An antibody Fv against an ArsR family regulator

The target is an ArsR family transcriptional regulator from a Paracoccaceae bacterium.

Target sequence: MSRPETDHIARLSFAMGHPRRVALFDLLSARPETGNSLAALENASKIPRASLIYHLRRMESVGLVRRRAKGSSTELTLVRSALSPLKSAVASRACGTLSAGIQPPKLKVYT

Starting Fv, numbered sequentially along each chain: VH: EVQLVESGGNLVQPGGSLRLSCEVSGFTISSYPMSWVRQAPGQGLEWLSIILESGFSLYAESVKDRFTISRPDSKNTLYLQMNSLRAEDTGTYFCARIRYYYSSSMDVWGQGTTVTVSS VL: DIQMTQSPSSLSASVGDRVTITCQASQDISRYLNWYQQKPGKAPKLLIYGASSLHTGVSSKFSGSGSGTHFTLTISSLQPEDIATYYCQQDYDPAQSFGGGTKVEIK

Modelled complex:
Amino acid sequence: MSRPETDHIARLSFAMGHPRRVALFDLLSARPETGNSLAALENASKIPRASLIYHLRRMESVGLVRRRAKGSSTELTLVRSALSPLKSAVASRACGTLSAGIQPPKLKVYT
Amino acid sequence: EVQLVESGGNLVQPGGSLRLSCEVSGFTISSYPMSWVRQAPGQGLEWLSIILESGFSLYAESVKDRFTISRPDSKNTLYLQMNSLRAEDTGTYFCARIRYYYSSSMDVWGQGTTVTVSS
Amino acid sequence: DIQMTQSPSSLSASVGDRVTITCQASQDISRYLNWYQQKPGKAPKLLIYGASSLHTGVSSKFSGSGSGTHFTLTISSLQPEDIATYYCQQDYDPAQSFGGGTKVEIK
Repeated sequence: MSRPETDHIARLSFAMGHPRRVALFDLLSARPETGNSLAALENASKIPRASLIYHLRRMESVGLVRRRAKGSSTELTLVRSALSPLKSAVASRACGTLSAGIQPPKLKVYT
Repeated sequence: EVQLVESGGNLVQPGGSLRLSCEVSGFTISSYPMSWVRQAPGQGLEWLSIILESGFSLYAESVKDRFTISRPDSKNTLYLQMNSLRAEDTGTYFCARIRYYYSSSMDVWGQGTTVTVSS
Repeated sequence: DIQMTQSPSSLSASVGDRVTITCQASQDISRYLNWYQQKPGKAPKLLIYGASSLHTGVSSKFSGSGSGTHFTLTISSLQPEDIATYYCQQDYDPAQSFGGGTKVEIK
């Protein structure tokens, strides 16, 4: 396992590791294929615009959120498959399926 | 070894401009959020600005529209362009790396550069 | 903006004393609270992140606790090298803010 792979799992965990980002994940999950405007997310989340953009950028940096131009506005969509490495890492450790004989740590993933 | 070294602090008149530099070694600057924090003589720490990995920036209200944080892709250097300087801007200016593994704390700091704005 | 209020603003204690510094947030910031030490003439240094997690290389004499709006930093046995100003800082909001600091001296 290379350092970039373990680093990526850590970055994914951090991207989900904030109450505001969990709330944004839930909002984006409700409309996974059609996306949300920044204005719609601001209104639904009640997160001030500057802080909202900050949190979305953190999720975007790991590929969890994608921005796409839609006319004069920006559409934000959840890329649920970006979580696959984290989901696999948690499942193998939580279920005791590790092949290396190292005692697995216990992890929690809040969705 | 991770190091941050600020430079560019100087004596400047009110209304003047100054550009601070923060040279980074031991990591790729574009992989971490970075911040500027200042400290007036005998006073506490004041957060000024953050720049994200993407280049997105935020500013404290006290410096918004006067200060610009930047990080050119071709350099391992963070900048703070300070315009319309006031006496209240006098202080020591630190650059800091913000970790985003496990926390968003400022895990590495420079030693600071001193700016004096005198009338 | 999230305001951070530290108390006391200064304190004086004897070598070996247990020292407790408090920090209050103007809103619930969960455990998004960091502690920094700044010795005279030096840059700040991270001590505690996430309210209670000890930063790499920091002495276990320092401990942090709290969540929500009330947080504490404890120095288990004050020594001369602990003369410094201690700052709390929230990272719940990207527009981060510091407490006003607590200056610690040995009497």

Every structure and outcome here is a computed prediction; no binding has been measured.

The first step is light-chain S30Y, at a CDR-L1 serine with no lasting target contact. The variant ranks higher and becomes the current lead. The tyrosine lies against target P19, suggesting that its ring reaches a nonpolar surface that serine is too short to cover.

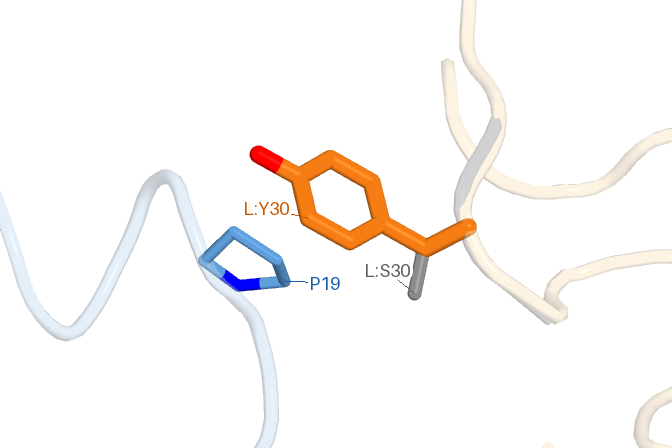
Light-chain S30Y beside target P19, with the old side chain gray, the new one orange and the target blue. The close-ups each come from a single predicted structure, whose polar contacts are dashed; some don't hold up in repeat predictions, and the text doesn't count them.

Next come heavy-chain S31A and light-chain Y92I. The CDR-H1 serine grazes target R11, while the CDR-L3 tyrosine covers target H18, P19 and R20 and hydrogen-bonds to H18 through its backbone. The pair comes out behind in the prediction and is dropped. No reliable pose emerges. Losing the broad ring is a plausible cause, though neither substitution is tested alone.

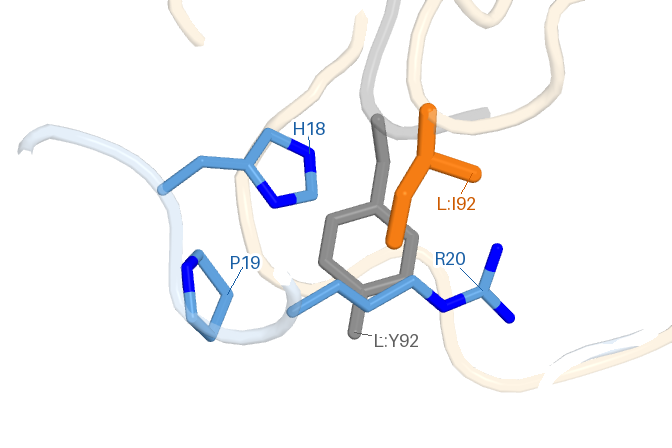
Light-chain Y92I with target H18, P19 and R20.

Heavy-chain L52I and Y102H alter a CDR-H2 leucine resting on target Y54 and a CDR-H3 tyrosine with no regular partner. The result is superior by the score, and both substitutions enter the current lead. Isoleucine still meets target Y54 and histidine finds no lasting contact, so the contacts leave the gain unexplained.

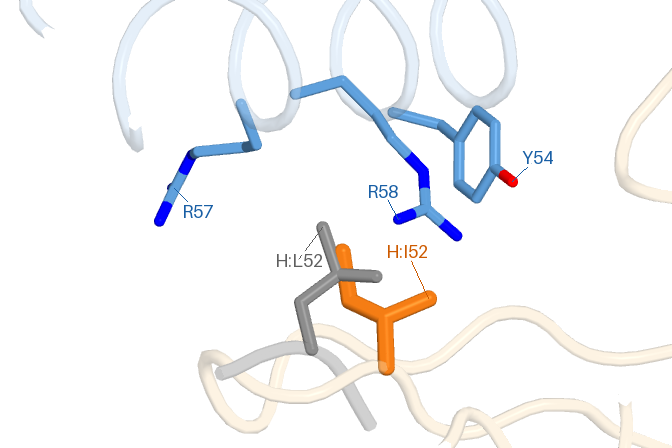
Heavy-chain L52I with target Y54, R57 and R58.

Heavy-chain Y101F removes the hydroxyl from a CDR-H3 tyrosine that hydrogen-bonds to target D7 and lies against A10. The variant ranks about level with the current lead and is not kept. Phenylalanine settles against target R11 instead, perhaps making up for the lost bond with new packing.

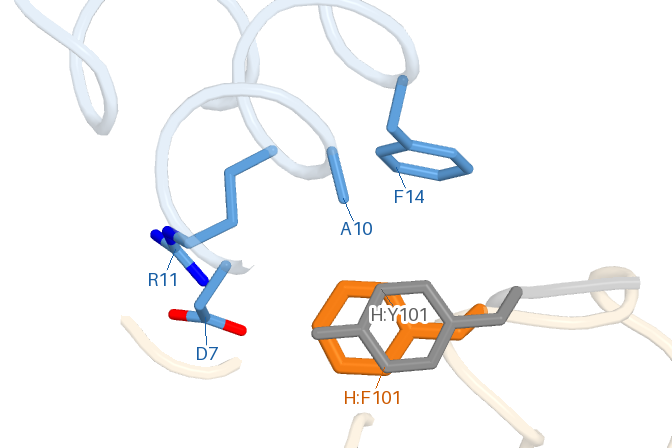
Heavy-chain Y101F with target D7, A10, R11 and F14.

Light-chain P94V replaces a CDR-L3 proline seated against target S51 and Y54. It ranks far lower and is discarded. Valine touches the same residues, but the pose shifts and heavy-chain Y101 loses target D7 and A10. Proline restricts the backbone, so it may hold a loop shape that positions the whole Fv.

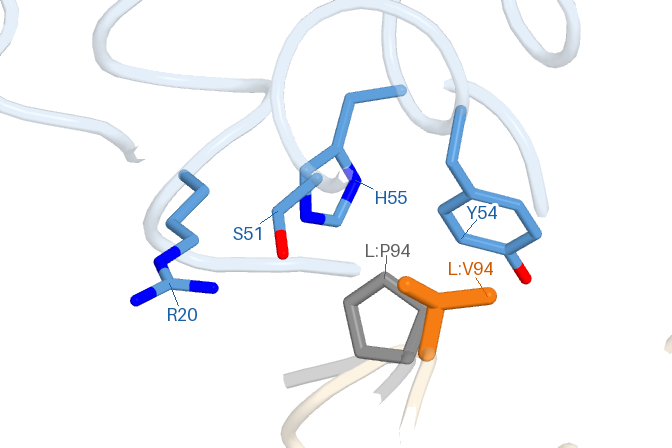
Light-chain P94V with target R20, S51, Y54 and H55.

Light-chain P94L puts a longer side chain at the same site against target S51 and Y54. It comes out far behind in the prediction, and proline stays. The complex cannot be placed with confidence. Together with the valine result, this suggests that hydrophobicity cannot replace proline's compact, constrained ring.

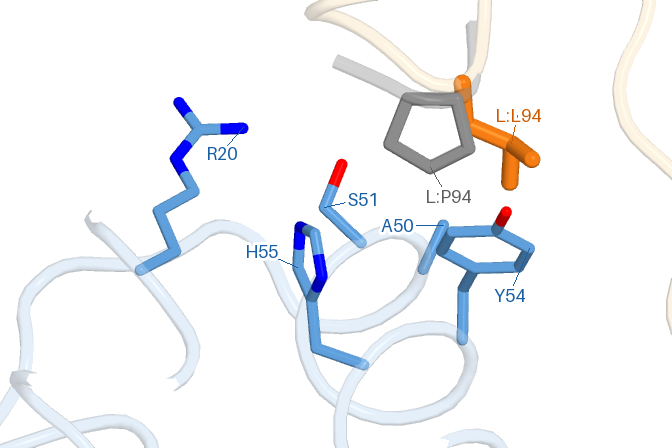
Light-chain P94L with target R20, A50, S51, Y54 and H55.

The next step combines heavy-chain E53N, Y100L and Y101W. The CDR-H2 glutamate forms a salt bridge with target R58; in CDR-H3, the first tyrosine brushes target F14 and R58, and the second engages D7 and A10. The combination is inferior by the score and is set aside. Tryptophan spreads over target A10, R11 and F14 without bonding to D7, leucine skims F14, and asparagine has no stable partner. The lost polar contacts may outweigh the wider packing.

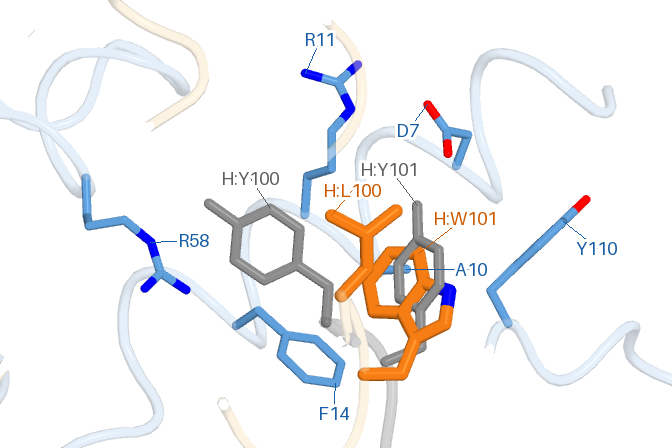
Heavy-chain Y101W and Y100L with target D7, A10, R11, F14 and R58.

Heavy-chain Y100H is paired with light-chain D93Y. The tyrosine only brushes target F14 and R58, whereas the CDR-L3 aspartate forms a salt bridge with target R20 and a hydrogen bond to S51. The pair ranks lower and is not adopted. Histidine meets target R11 and heavy-chain I52 reaches target R58, but the new tyrosine merely leans on target R20. Light-chain Y92 loses that arginine, and heavy-chain Y101 loses its bond to target D7. Removing the carboxylate is a likely cost.

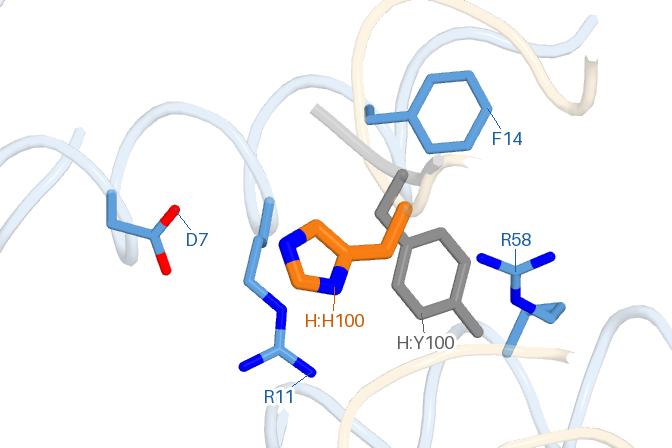
Heavy-chain Y100H with target D7, R11, F14 and R58, the old binder overlaid on the new pose.

Light-chain R31K exchanges a CDR-L1 arginine that has no persistent target contact. The score is essentially unchanged, and arginine is retained. Lysine is equally unengaged, as might be expected of a charge-preserving substitution outside the main contacts.

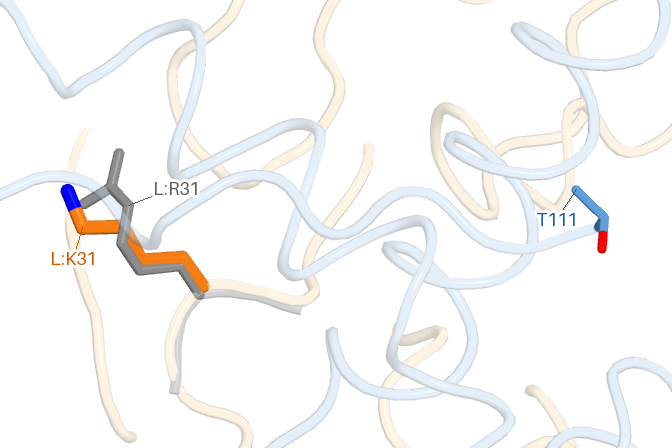
Light-chain R31K with target T111.

Heavy-chain L58T shortens a CDR-H2 leucine that rests on target A50. It comes out behind in the prediction, leaving the current lead in place. Threonine hardly reaches the alanine, and a smaller, more polar side chain probably covers its methyl group less well.

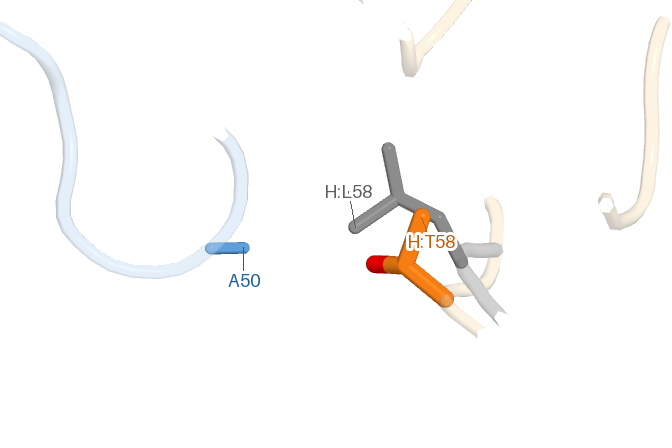
Heavy-chain L58T with target A50.

Light-chain D93Y now appears alone, replacing the aspartate that bonds to target R20 and S51. It is inferior by the score and is dropped. Tyrosine lies along target R20 but makes neither polar interaction. Elsewhere, heavy-chain S31 and E53 gain polar contacts with target R11 and heavy-chain I52 meets target R58, while heavy-chain L58 and Y101 lose their partners. This substitution is thus enough to cause a decline, probably because ring packing is a poor exchange for a charge pair and a hydrogen bond.

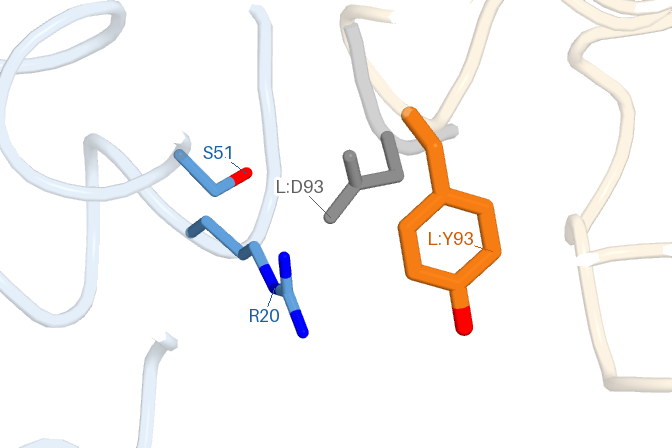
Light-chain D93Y with target R20 and S51.

Heavy-chain L58G removes the side chain that covers target A50. The variant ranks lower, so leucine remains. Glycine makes no lasting contact, and heavy-chain Y101 loses target D7 and A10, although heavy-chain S31 and E53 pick up target R11. As with threonine, the likely lesson is that this position needs nonpolar reach.

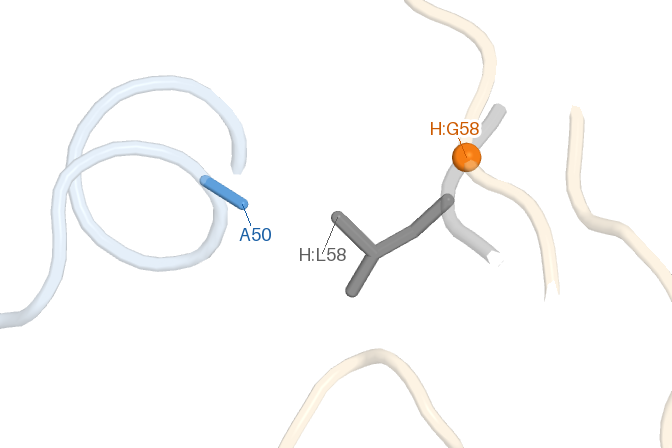
Heavy-chain L58G with target A50.

Heavy-chain P33S and E53V arrive with light-chain G50V. The CDR-H1 proline grazes target R58, the glutamate pairs with that arginine's charge, and the CDR-L2 glycine has no regular partner. The set comes out behind in the prediction and is not kept. None of the new residues holds a target contact. The missing salt bridge, a loss shared with the heavy-chain E53N variant, is the most evident explanation, though it is never isolated.

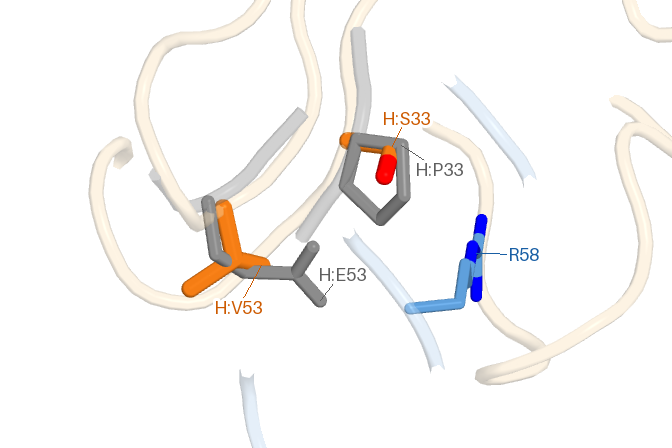
Heavy-chain E53V and P33S with target R58.

Heavy-chain Y100E and light-chain Y30R replace tyrosines, the first skimming target F14 and R58 and the second lying on target P19. The pair ranks about even with the current lead and is not carried forward. Arginine keeps the contact with target P19, presumably through its long aliphatic stem. Glutamate has no stable partner, and heavy-chain Y101 loses its bond to target D7, which again appears dispensable.

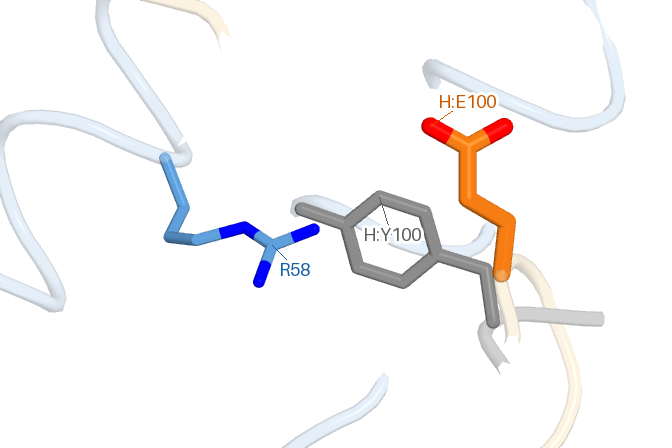
Heavy-chain Y100E with target R58.

Another step joins heavy-chain P33S, Y100E and Y101F. The proline lightly touches target R58, the first tyrosine brushes target F14 and R58, and the second bonds to target D7 and rests on A10. This design is far superior by the score and becomes the current lead. Serine hydrogen-bonds to target R58, which keeps its salt bridge to heavy-chain E53 and gains packing from heavy-chain I52. Phenylalanine covers target A10, R11 and F14. The new glutamate sits near the like charge of target D7, which would ordinarily be unfavorable.

Each substitution has appeared before without a gain, so the benefit seems to depend on context. Serine may reach target R58 only when the salt bridge holds it in place, and removing the neighboring tyrosine may let phenylalanine settle onto the helix.

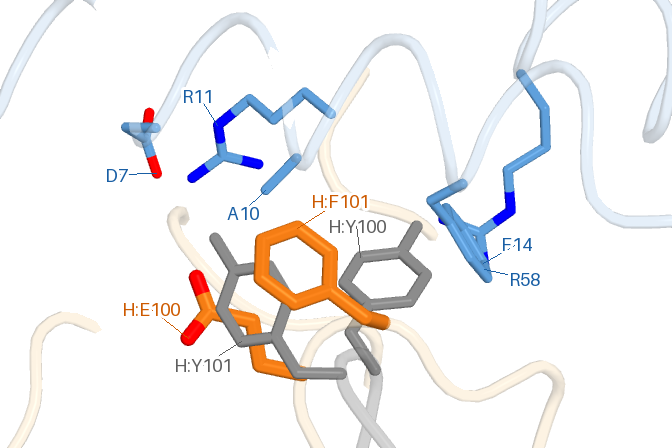
Heavy-chain Y101F and Y100E with target D7, A10, R11, F14 and R58.

Heavy-chain F101Y is then combined with light-chain Y92L and D93S. The phenylalanine covers target A10, R11 and F14, the tyrosine spans target H18 to R20, and the aspartate bonds to target R20 and S51. The variant ranks far lower and is discarded. Its pose is too uncertain to read, but changing both CDR-L3 residues plausibly removes much of the light chain's anchorage.

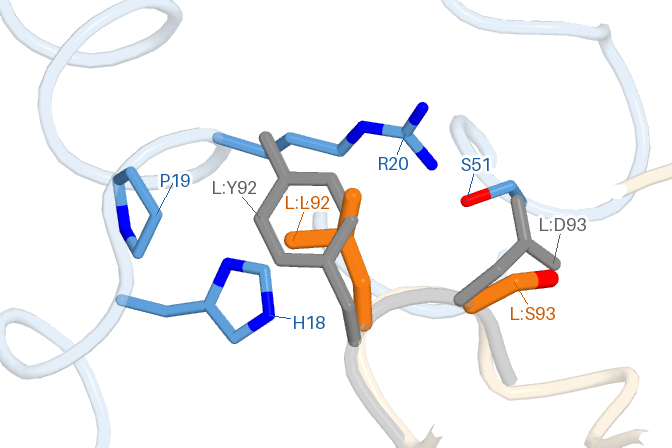
Light-chain Y92L and D93S with target H18, P19, R20 and S51.

Heavy-chain I50D and H102P change a CDR-H2 isoleucine that grazes target Y54 and a CDR-H3 histidine that now skims target F14 and R58. The pair comes out far behind in the prediction and is not adopted. Neither new residue keeps a contact. Heavy-chain F101 loses target A10 and R11, even as heavy-chain L58 gains target Y54 and heavy-chain E100 is no longer near target D7. Proline may distort CDR-H3, or aspartate may put a charge in nonpolar surroundings; the step cannot separate these effects.

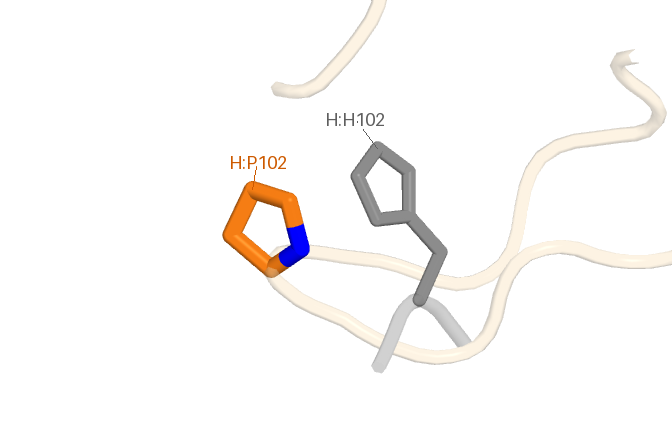
Heavy-chain H102P, with the old binder overlaid on the new pose.

The best design overall carries light-chain S30Y and heavy-chain P33S, L52I, Y100E, Y101F and Y102H. It ranks far higher than the starting Fv, and its interface is predicted with confidence.

Its sequence: VH: EVQLVESGGNLVQPGGSLRLSCEVSGFTISSYSMSWVRQAPGQGLEWLSIIIESGFSLYAESVKDRFTISRPDSKNTLYLQMNSLRAEDTGTYFCARIREFHSSSMDVWGQGTTVTVSS VL: DIQMTQSPSSLSASVGDRVTITCQASQDIYRYLNWYQQKPGKAPKLLIYGASSLHTGVSSKFSGSGSGTHFTLTISSLQPEDIATYYCQQDYDPAQSFGGGTKVEIK

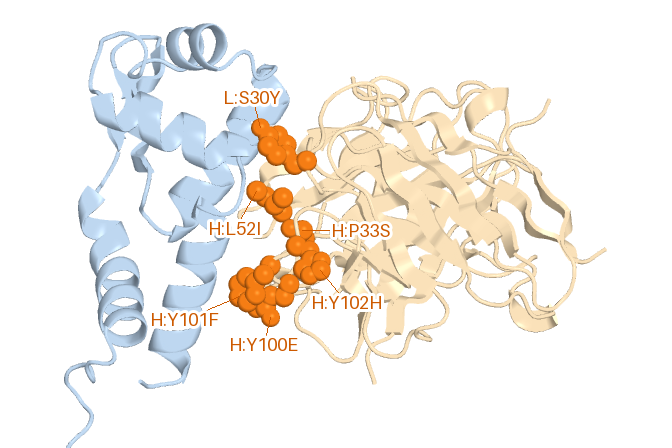
The whole final complex, with the target pale blue, the binder pale orange and side chains that differ from the start as orange spheres.

The predictions favor a binder that surrounds target R58 with an acid at heavy-chain 53, a small hydrogen-bonding residue at heavy-chain 33 and an aliphatic one at heavy-chain 52, which also meets target Y54. Nonpolar side chains cover the helices: heavy-chain F56 on target I53, Y54 and R57, heavy-chain L58 on target A50, and heavy-chain F101 on target A10, R11 and F14. That last ring is part of a gain only alongside heavy-chain S33 and E100.

On the light chain, the predictions favor a side chain at position 30 long enough to reach target P19, and tyrosines at 32 and 92 that pack and hydrogen-bond along target G17 to R20. They also favor light-chain D93 facing target R20 and S51, and light-chain P94 against target S51 and Y54. Heavy-chain F56 and light-chain Y32 are never varied, so their roles rest on modelled contacts alone.

The clearest things to avoid are valine or leucine in place of light-chain P94, tyrosine in place of light-chain D93, and a shorter side chain at heavy-chain 58. Combined substitutions argue less directly against neutralizing heavy-chain E53, making light-chain Y92 aliphatic, or pairing an acid at heavy-chain 50 with proline at heavy-chain 102.